# A minibinder on the strand edge of HesB

The binder covers an exposed strand edge on HesB, an Fe-S cluster assembly protein from a Streptosporangiales bacterium, along with neighboring strands, an acidic loop and a proline-rich tail. It is a mostly helical minibinder of 94 residues, with a short terminal strand that pairs with the target's edge.

Target sequence: MLALTDNAVSVIRQLASTTETPETTGVRIATSDEETLSLALAPEATDGDQVVENQGARVYLAGDAATLLNDRTLDAAVEEDGSVQFFVAPDAPETPQEG

Starting binder: RRFTERDYDDLADDFIDALEDYGPDEIDDVIDDFLDTFGDAFDFDRRRRRFVRRHLRRYVRVILELVERGNIRAARRLLRRFMYFFRLRIIIQQ

Here is the predicted structure of the unmutated complex.
Amino acid sequence: MLALTDNAVSVIRQLASTTETPETTGVRIATSDEETLSLALAPEATDGDQVVENQGARVYLAGDAATLLNDRTLDAAVEEDGSVQFFVAPDAPETPQEG
Amino acid sequence: RRFTERDYDDLADDFIDALEDYGPDEIDDVIDDFLDTFGDAFDFDRRRRRFVRRHLRRYVRVILELVERGNIRAARRLLRRFMYFFRLRIIIQQ
Repeated sequence: MLALTDNAVSVIRQLASTTETPETTGVRIATSDEETLSLALAPEATDGDQVVENQGARVYLAGDAATLLNDRTLDAAVEEDGSVQFFVAPDAPETPQEG
Repeated sequence: RRFTERDYDDLADDFIDALEDYGPDEIDDVIDDFLDTFGDAFDFDRRRRRFVRRHLRRYVRVILELVERGNIRAARRLLRRFMYFFRLRIIIQQ
């Protein structure tokens, strides 16, 4: 399941509240290619989406994105010019098994 | 251009070789050289590079410990996993 940082929750909530949109509005994430994900506002889930909700932030994951983002964390930052960036990170650095 | 499996191996090996050859005073330069190659391959902008760099510094501490123990295979595996996690880019549409 995809986790959200506090920054991501805050940014998603802000994006979802900037227009006349339903309360179910969140961000929908789908793959564009093997290394690129698209993120857009969506008024509701599409059939087959995985839904992640945390503290009022809603994320809708298309099936391929849900697979790719499983056990990862979505983070966000606001740029100096006010624009938003999202990032994907692992939960924490892992010490690998000795092998 | 996208990385092949060989490109991941080559960059991981170059990074580990550099960490072994250069002392702690040069770690930031080794990191920057890595990010020049990795970031160019995946079109990092300034903010994404800074985000990835911060996480890489945390991984370097573990990688150095593995290298000191002689466990190069584990160090390489960890660095490849790092690249697989951080290659993903999110583009905001609309």

All structures and outcomes here are computed predictions, and none has been confirmed by experiment. Each trial makes one or more swaps in the baseline, meaning the best design so far.

## The loop before the strand and the contacting helices

Trial 1 is p.Leu88Ile, in the loop leading into the binder's strand, where leucine rests against target Glu35. The modelled interface is essentially unchanged, and the baseline stays. Isoleucine contacts target Leu37, Leu68 and Val88 instead, so a similarly sized aliphatic side chain seems acceptable.

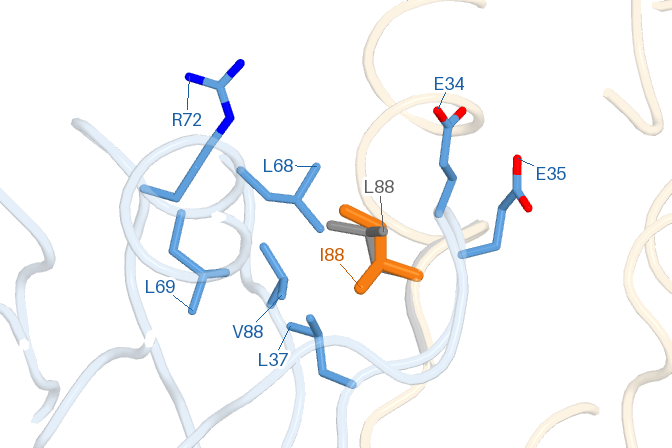
The p.Leu88Ile swap, with the old side chain gray, the new one orange, and target residues including Glu35, Leu37, Leu68 and Val88 blue. Throughout, dashed lines are the polar contacts of just the one model drawn; only those that persist from model to model count as bonds in the text.

Trial 2, p.Phe51Ile + p.Val62Ala, alters helix 3, where Phe51 lies against target Phe87 and Ala89, and Val62 meets target Pro96. The pair is disfavored by the calculation. The binder cannot be placed reliably, so contacts offer no explanation, and neither swap can be singled out.

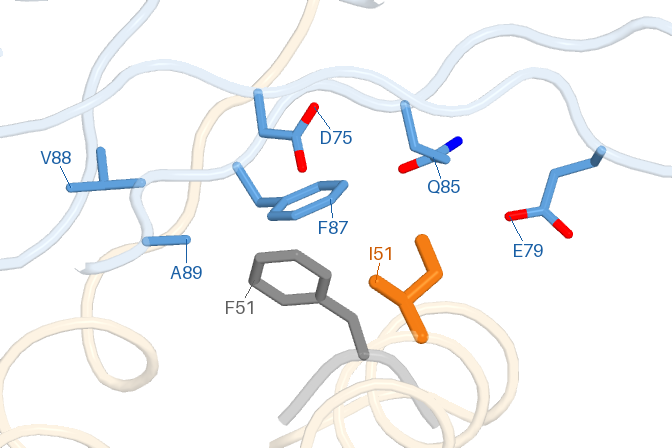
The p.Phe51Ile swap near target Asp75, Phe87 and Ala89.

In helix 4, trial 3 makes p.Arg81His + p.Arg87His. Binder Arg81 forms a salt bridge with target Glu94, while binder Arg87 touches target Glu35. The modelled interface deteriorates, and the binder's position becomes uncertain. Shorter, mostly neutral histidines may suit these acidic partners less well.

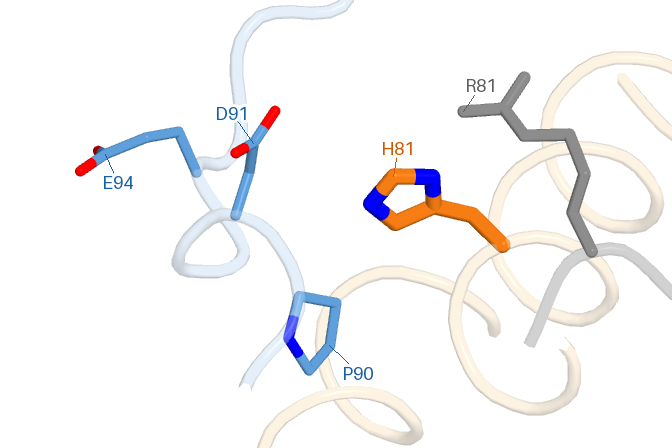
The p.Arg81His swap with target Pro90, Asp91 and Glu94.

Trial 4 is p.Arg47Leu + p.Phe85Tyr. In helix 3, Arg47 touches target Gln85 and forms a salt bridge with target Glu79; in helix 4, Phe85 sits against target Arg72 and Pro90. The modelled interface improves, and both swaps enter the baseline.

Leucine gives up the salt bridge but lies across target Ala77, Glu79, Gln85 and Phe87. Tyrosine keeps the ring's contacts and adds a hydrogen bond to target Arg72. Binder Tyr59 and Val62 also reach target Pro90 and Pro93, respectively. Broader packing, the new hydrogen bond or both could be responsible.

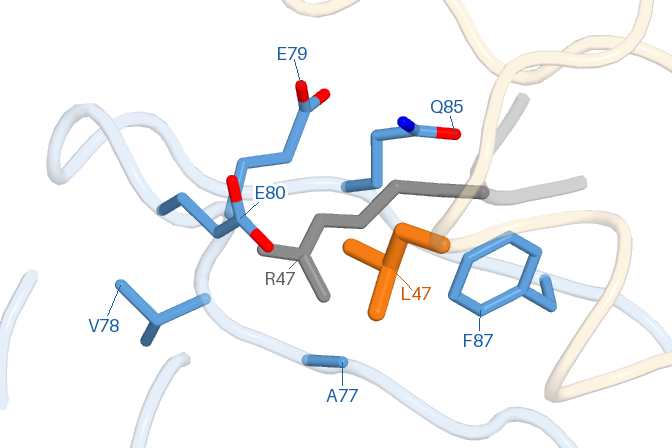
The p.Arg47Leu swap beside target Ala77, Glu79, Gln85 and Phe87.

## Outside the contact surface

Trial 5, p.Thr37Asp, changes a helix 2 residue with no persistent target contact. The calculation is about indifferent, and threonine stays. Aspartate finds no partner either, which probably explains why its charge matters little.

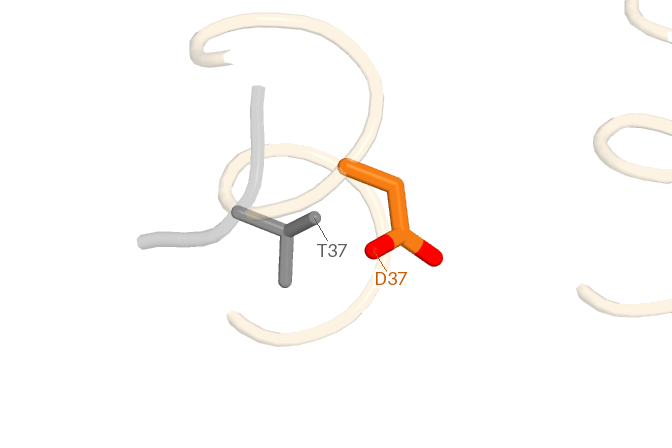
The p.Thr37Asp swap, with no target residue near enough to draw.

Trial 6, p.Ala74Arg, changes a helix 4 residue that likewise lacks a steady partner. It is favored by the calculation and joins the baseline. Arginine makes no lasting target contact, although binder Tyr85 gains packing against target Leu68 and Val88. Long-range attraction to the acidic target is plausible, but the contacts give no direct explanation.

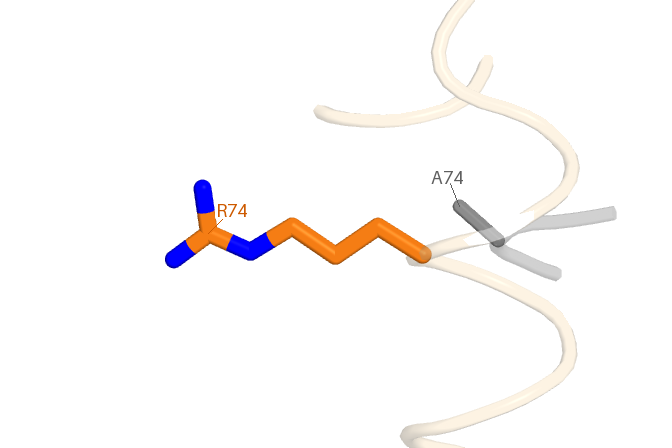
The p.Ala74Arg swap, with no target residue in drawing range.

## Around the target's acidic loop and sheet face

Trial 7 makes p.Leu88Phe; in this baseline the loop leucine touches target Glu35, Leu37 and Val88. The modelled interface deteriorates sharply. The ring spreads over target Glu34 through Leu37 and Leu68, and binder Ile90 gains target Phe87. However, binder Tyr85 loses target Val88 and its hydrogen bond to the backbone of target Leu68. The extra bulk probably unsettles that neighboring fit.

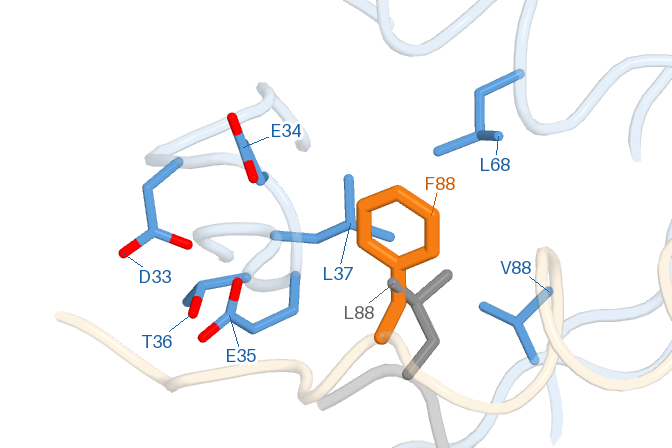
The p.Leu88Phe swap among target Glu34, Glu35, Leu37 and Leu68.

Trial 8 combines p.Asp45Asn + p.Leu47Gln. Asp45, in the loop before helix 3, hydrogen-bonds to target Gln85 near the like-charged target Glu79, and binder Leu47 covers target Ala77 and Glu79. The calculation strongly disfavors the combination. Asparagine keeps the hydrogen bond, but glutamine loses Ala77, and binder Tyr85 parts from target Leu68. Lost nonpolar packing may outweigh any relief of repulsion, though the swaps are not tested separately.

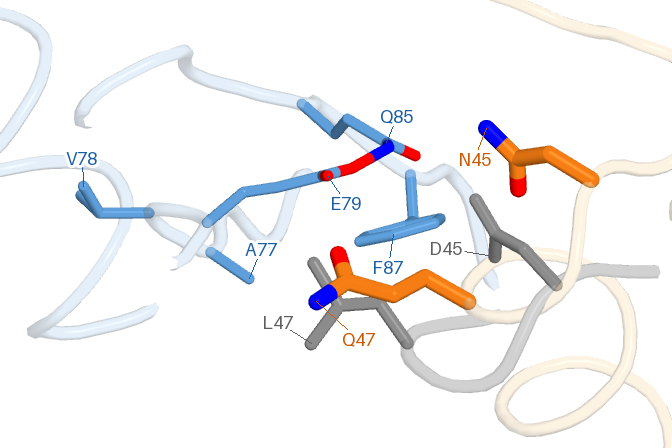
The p.Asp45Asn + p.Leu47Gln swaps with target Ala77, Glu79 and Gln85.

Trial 9, p.Leu88Lys, again replaces the leucine beside target Glu35, Leu37 and Val88. It is heavily disfavored by the calculation, and no dependable arrangement emerges. Despite the nearby glutamate, the site may be too hydrophobic for a charge.

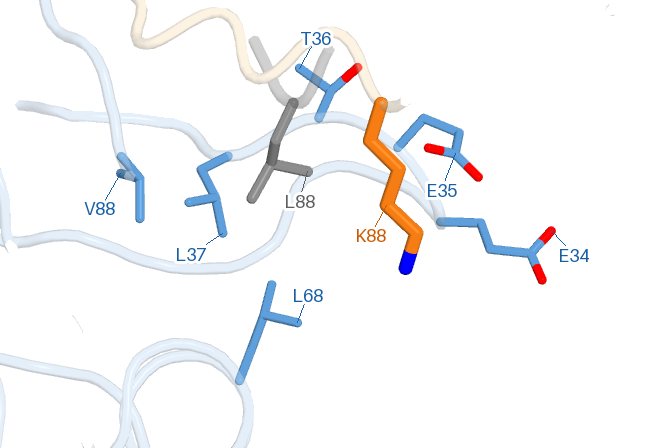
The p.Leu88Lys swap near target Glu35, Leu37 and Val88.

Trial 10 is p.Arg48Phe + p.Tyr84Asn. Arg48 in helix 3 leans on target Phe87, while Tyr84 in helix 4 touches target Leu68 and hydrogen-bonds to the backbone of target Glu34. The modelled interface deteriorates. Phenylalanine retains Phe87, but asparagine holds no steady contact. Losing the tyrosine may be the cost, and new contacts elsewhere with target Pro90 and Asp91 do not compensate.

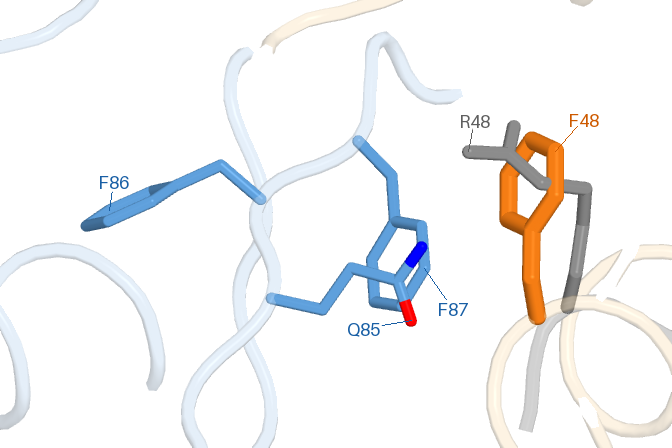
The p.Arg48Phe swap with target Gln85, Phe86 and Phe87.

## The paired strand and the helices around it

In trial 11, p.Ile92Lys replaces a strand residue nestled against target Leu39, Val84 and Phe86. A large deterioration of the modelled interface follows. Lysine leaves that cluster for target Leu15, presumably because burying its charge there is costly.

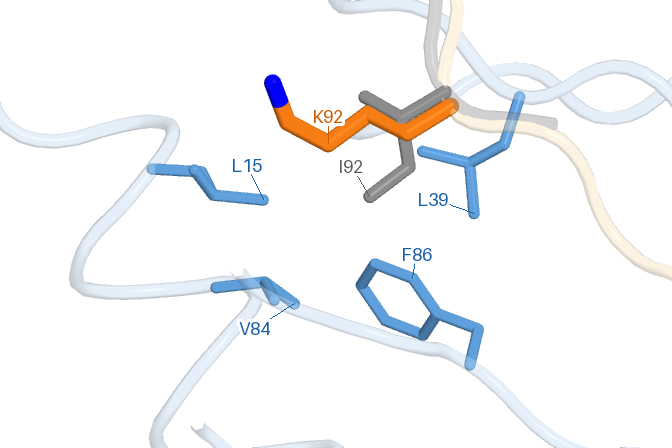
The p.Ile92Lys swap with target Leu15, Leu39, Val84 and Phe86.

Trial 12, p.Tyr84Arg, changes only the tyrosine spanning target Glu34 and Leu68. The swap is strongly disfavored by the calculation. Arginine keeps neither contact, and binder Tyr85 loses target Val88. Since asparagine also lost these contacts, the site appears to suit a ring tipped with a hydroxyl.

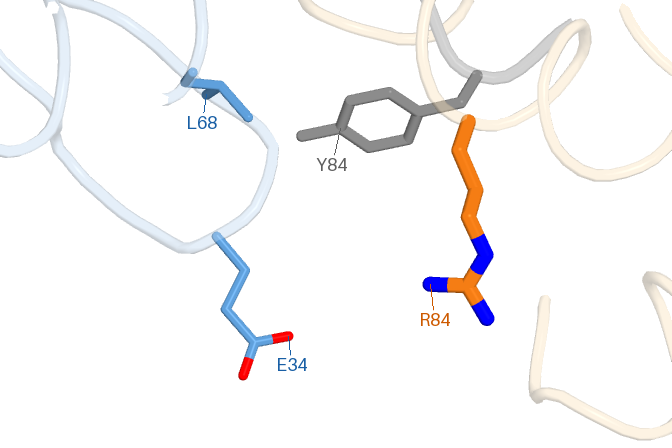
The p.Tyr84Arg swap beside target Glu34 and Leu68.

Trial 13 is p.Phe51Val, in helix 3, where the ring now contacts target Asp75, Phe87, Val88 and Ala89. The modelled interface improves greatly, giving a new baseline. Valine touches only Phe87, but binder His55 gains a hydrogen bond to target Asp75, and binder Ile90 reaches target Phe87. A smaller side chain may let its neighbors settle closer. The similar isoleucine in trial 2 is slightly larger and came with p.Val62Ala, either of which could explain the difference.

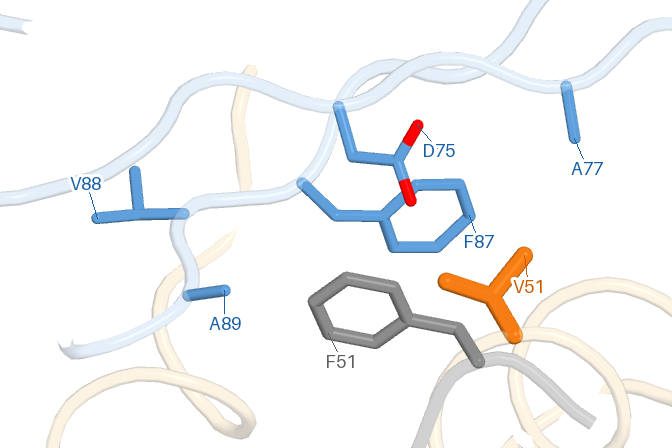
The p.Phe51Val swap near target Asp75, Phe87 and Ala89.

Trial 14 makes p.Arg89Leu at the start of the binder's strand, where the backbone hydrogen-bonds to those of target Glu35 and Leu37. The calculation disfavors it by a wide margin and yields no trustworthy placement. Leucine could make the same backbone bonds, so those alone do not explain this; arginine's charge may matter beside the acidic loop.

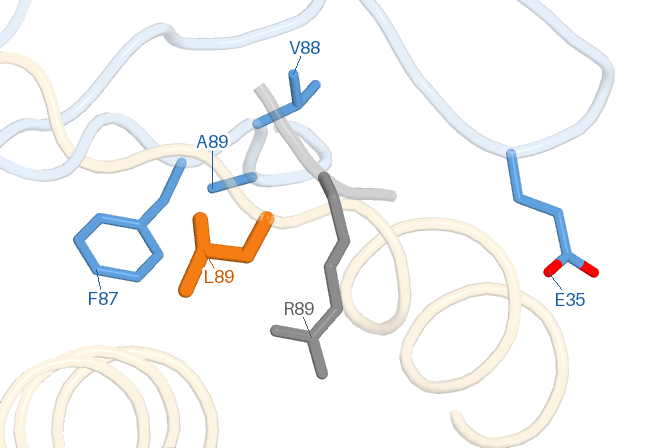
The p.Arg89Leu variant laid onto the earlier design's pose, with target Glu35, Phe87, Val88 and Ala89.

Trial 15, p.Ile31Met, alters a helix 2 residue with no regular target contact. The modelled interface deteriorates. Methionine also has no target partner, while binder Tyr85 loses its packing against target Leu68. A shift within the binder's own fold is possible, though unproven.

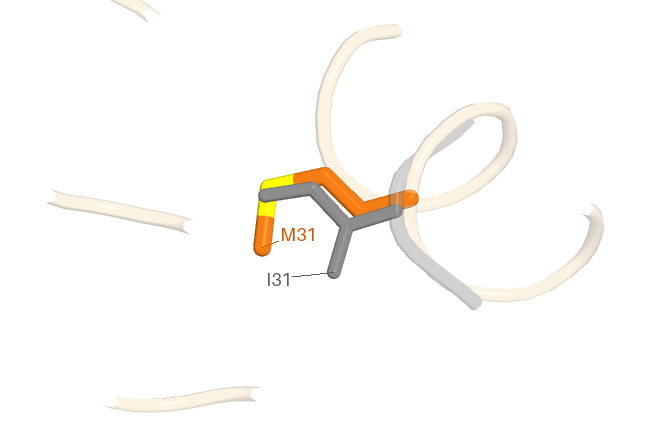
The p.Ile31Met swap, with no target residue close enough to show.

Trial 16, p.Ile92Thr, revisits the strand position facing target Leu39, Val84 and Phe86. This swap is disfavored by the calculation. Threonine only grazes Leu39 and Phe86, and binder Tyr85 again loses its packing on target Leu68. Threonine branches like isoleucine but is probably too small and polar for this cluster.

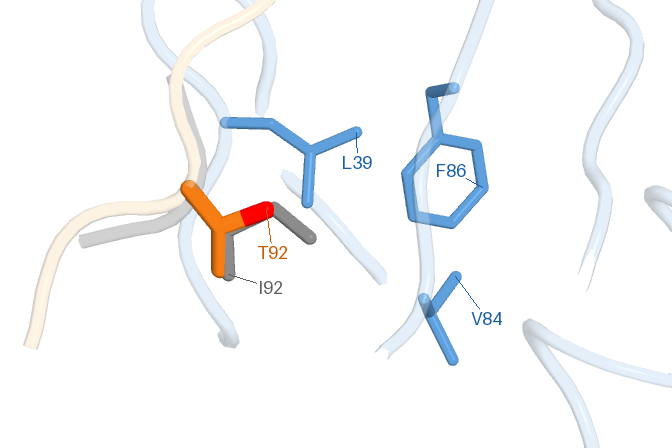
The p.Ile92Thr swap with target Leu39, Val84 and Phe86.

## The whole interface

The best design comes from trial 13 and carries p.Arg47Leu + p.Phe51Val + p.Ala74Arg + p.Phe85Tyr. The calculation strongly favors it over the start and predicts its interface with confidence.

Final binder: RRFTERDYDDLADDFIDALEDYGPDEIDDVIDDFLDTFGDAFDFDRLRRRVVRRHLRRYVRVILELVERGNIRRARRLLRRFMYYFRLRIIIQQ

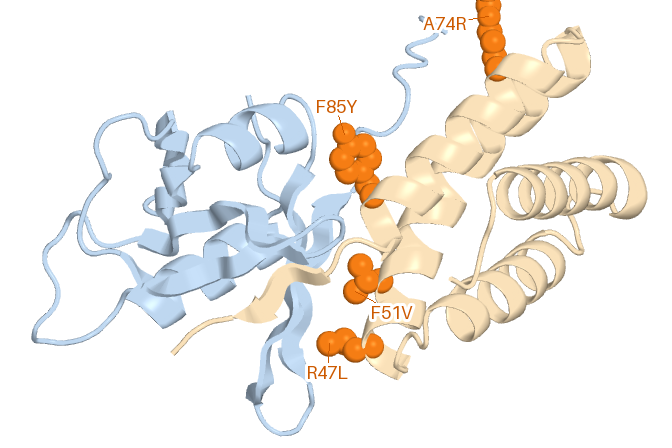
The final complex, with the target pale blue, the binder pale orange and the side chains that differ from the start as orange spheres.

Against this target, the predictions favor a binder strand, residues 89 to 93, paired with the backbone of target Glu35, Leu37 and Leu39. Hydrophobic binder Ile90 and Ile92 cover the patch around target Leu39 and Phe86. At the strand's entrance, arginine is preferred to leucine at binder position 89, and leucine or isoleucine suits 88.

On the binder's helices, the predictions favor tyrosines at 84 and 85 beside target Leu68, and leucine at 47 over target Ala77, although the gains at 47 and 85 were never separated. Compact valine at 51 suits target Phe87. Binder Arg74 and Ile31 are preferred even without direct contacts.

In the binder, the calculation argues against lysine or phenylalanine at 88, charged or small polar residues at 92, and giving up Tyr84. Extra contacts at one position are a poor guide alone, because what its neighbors gain or lose appears to matter too.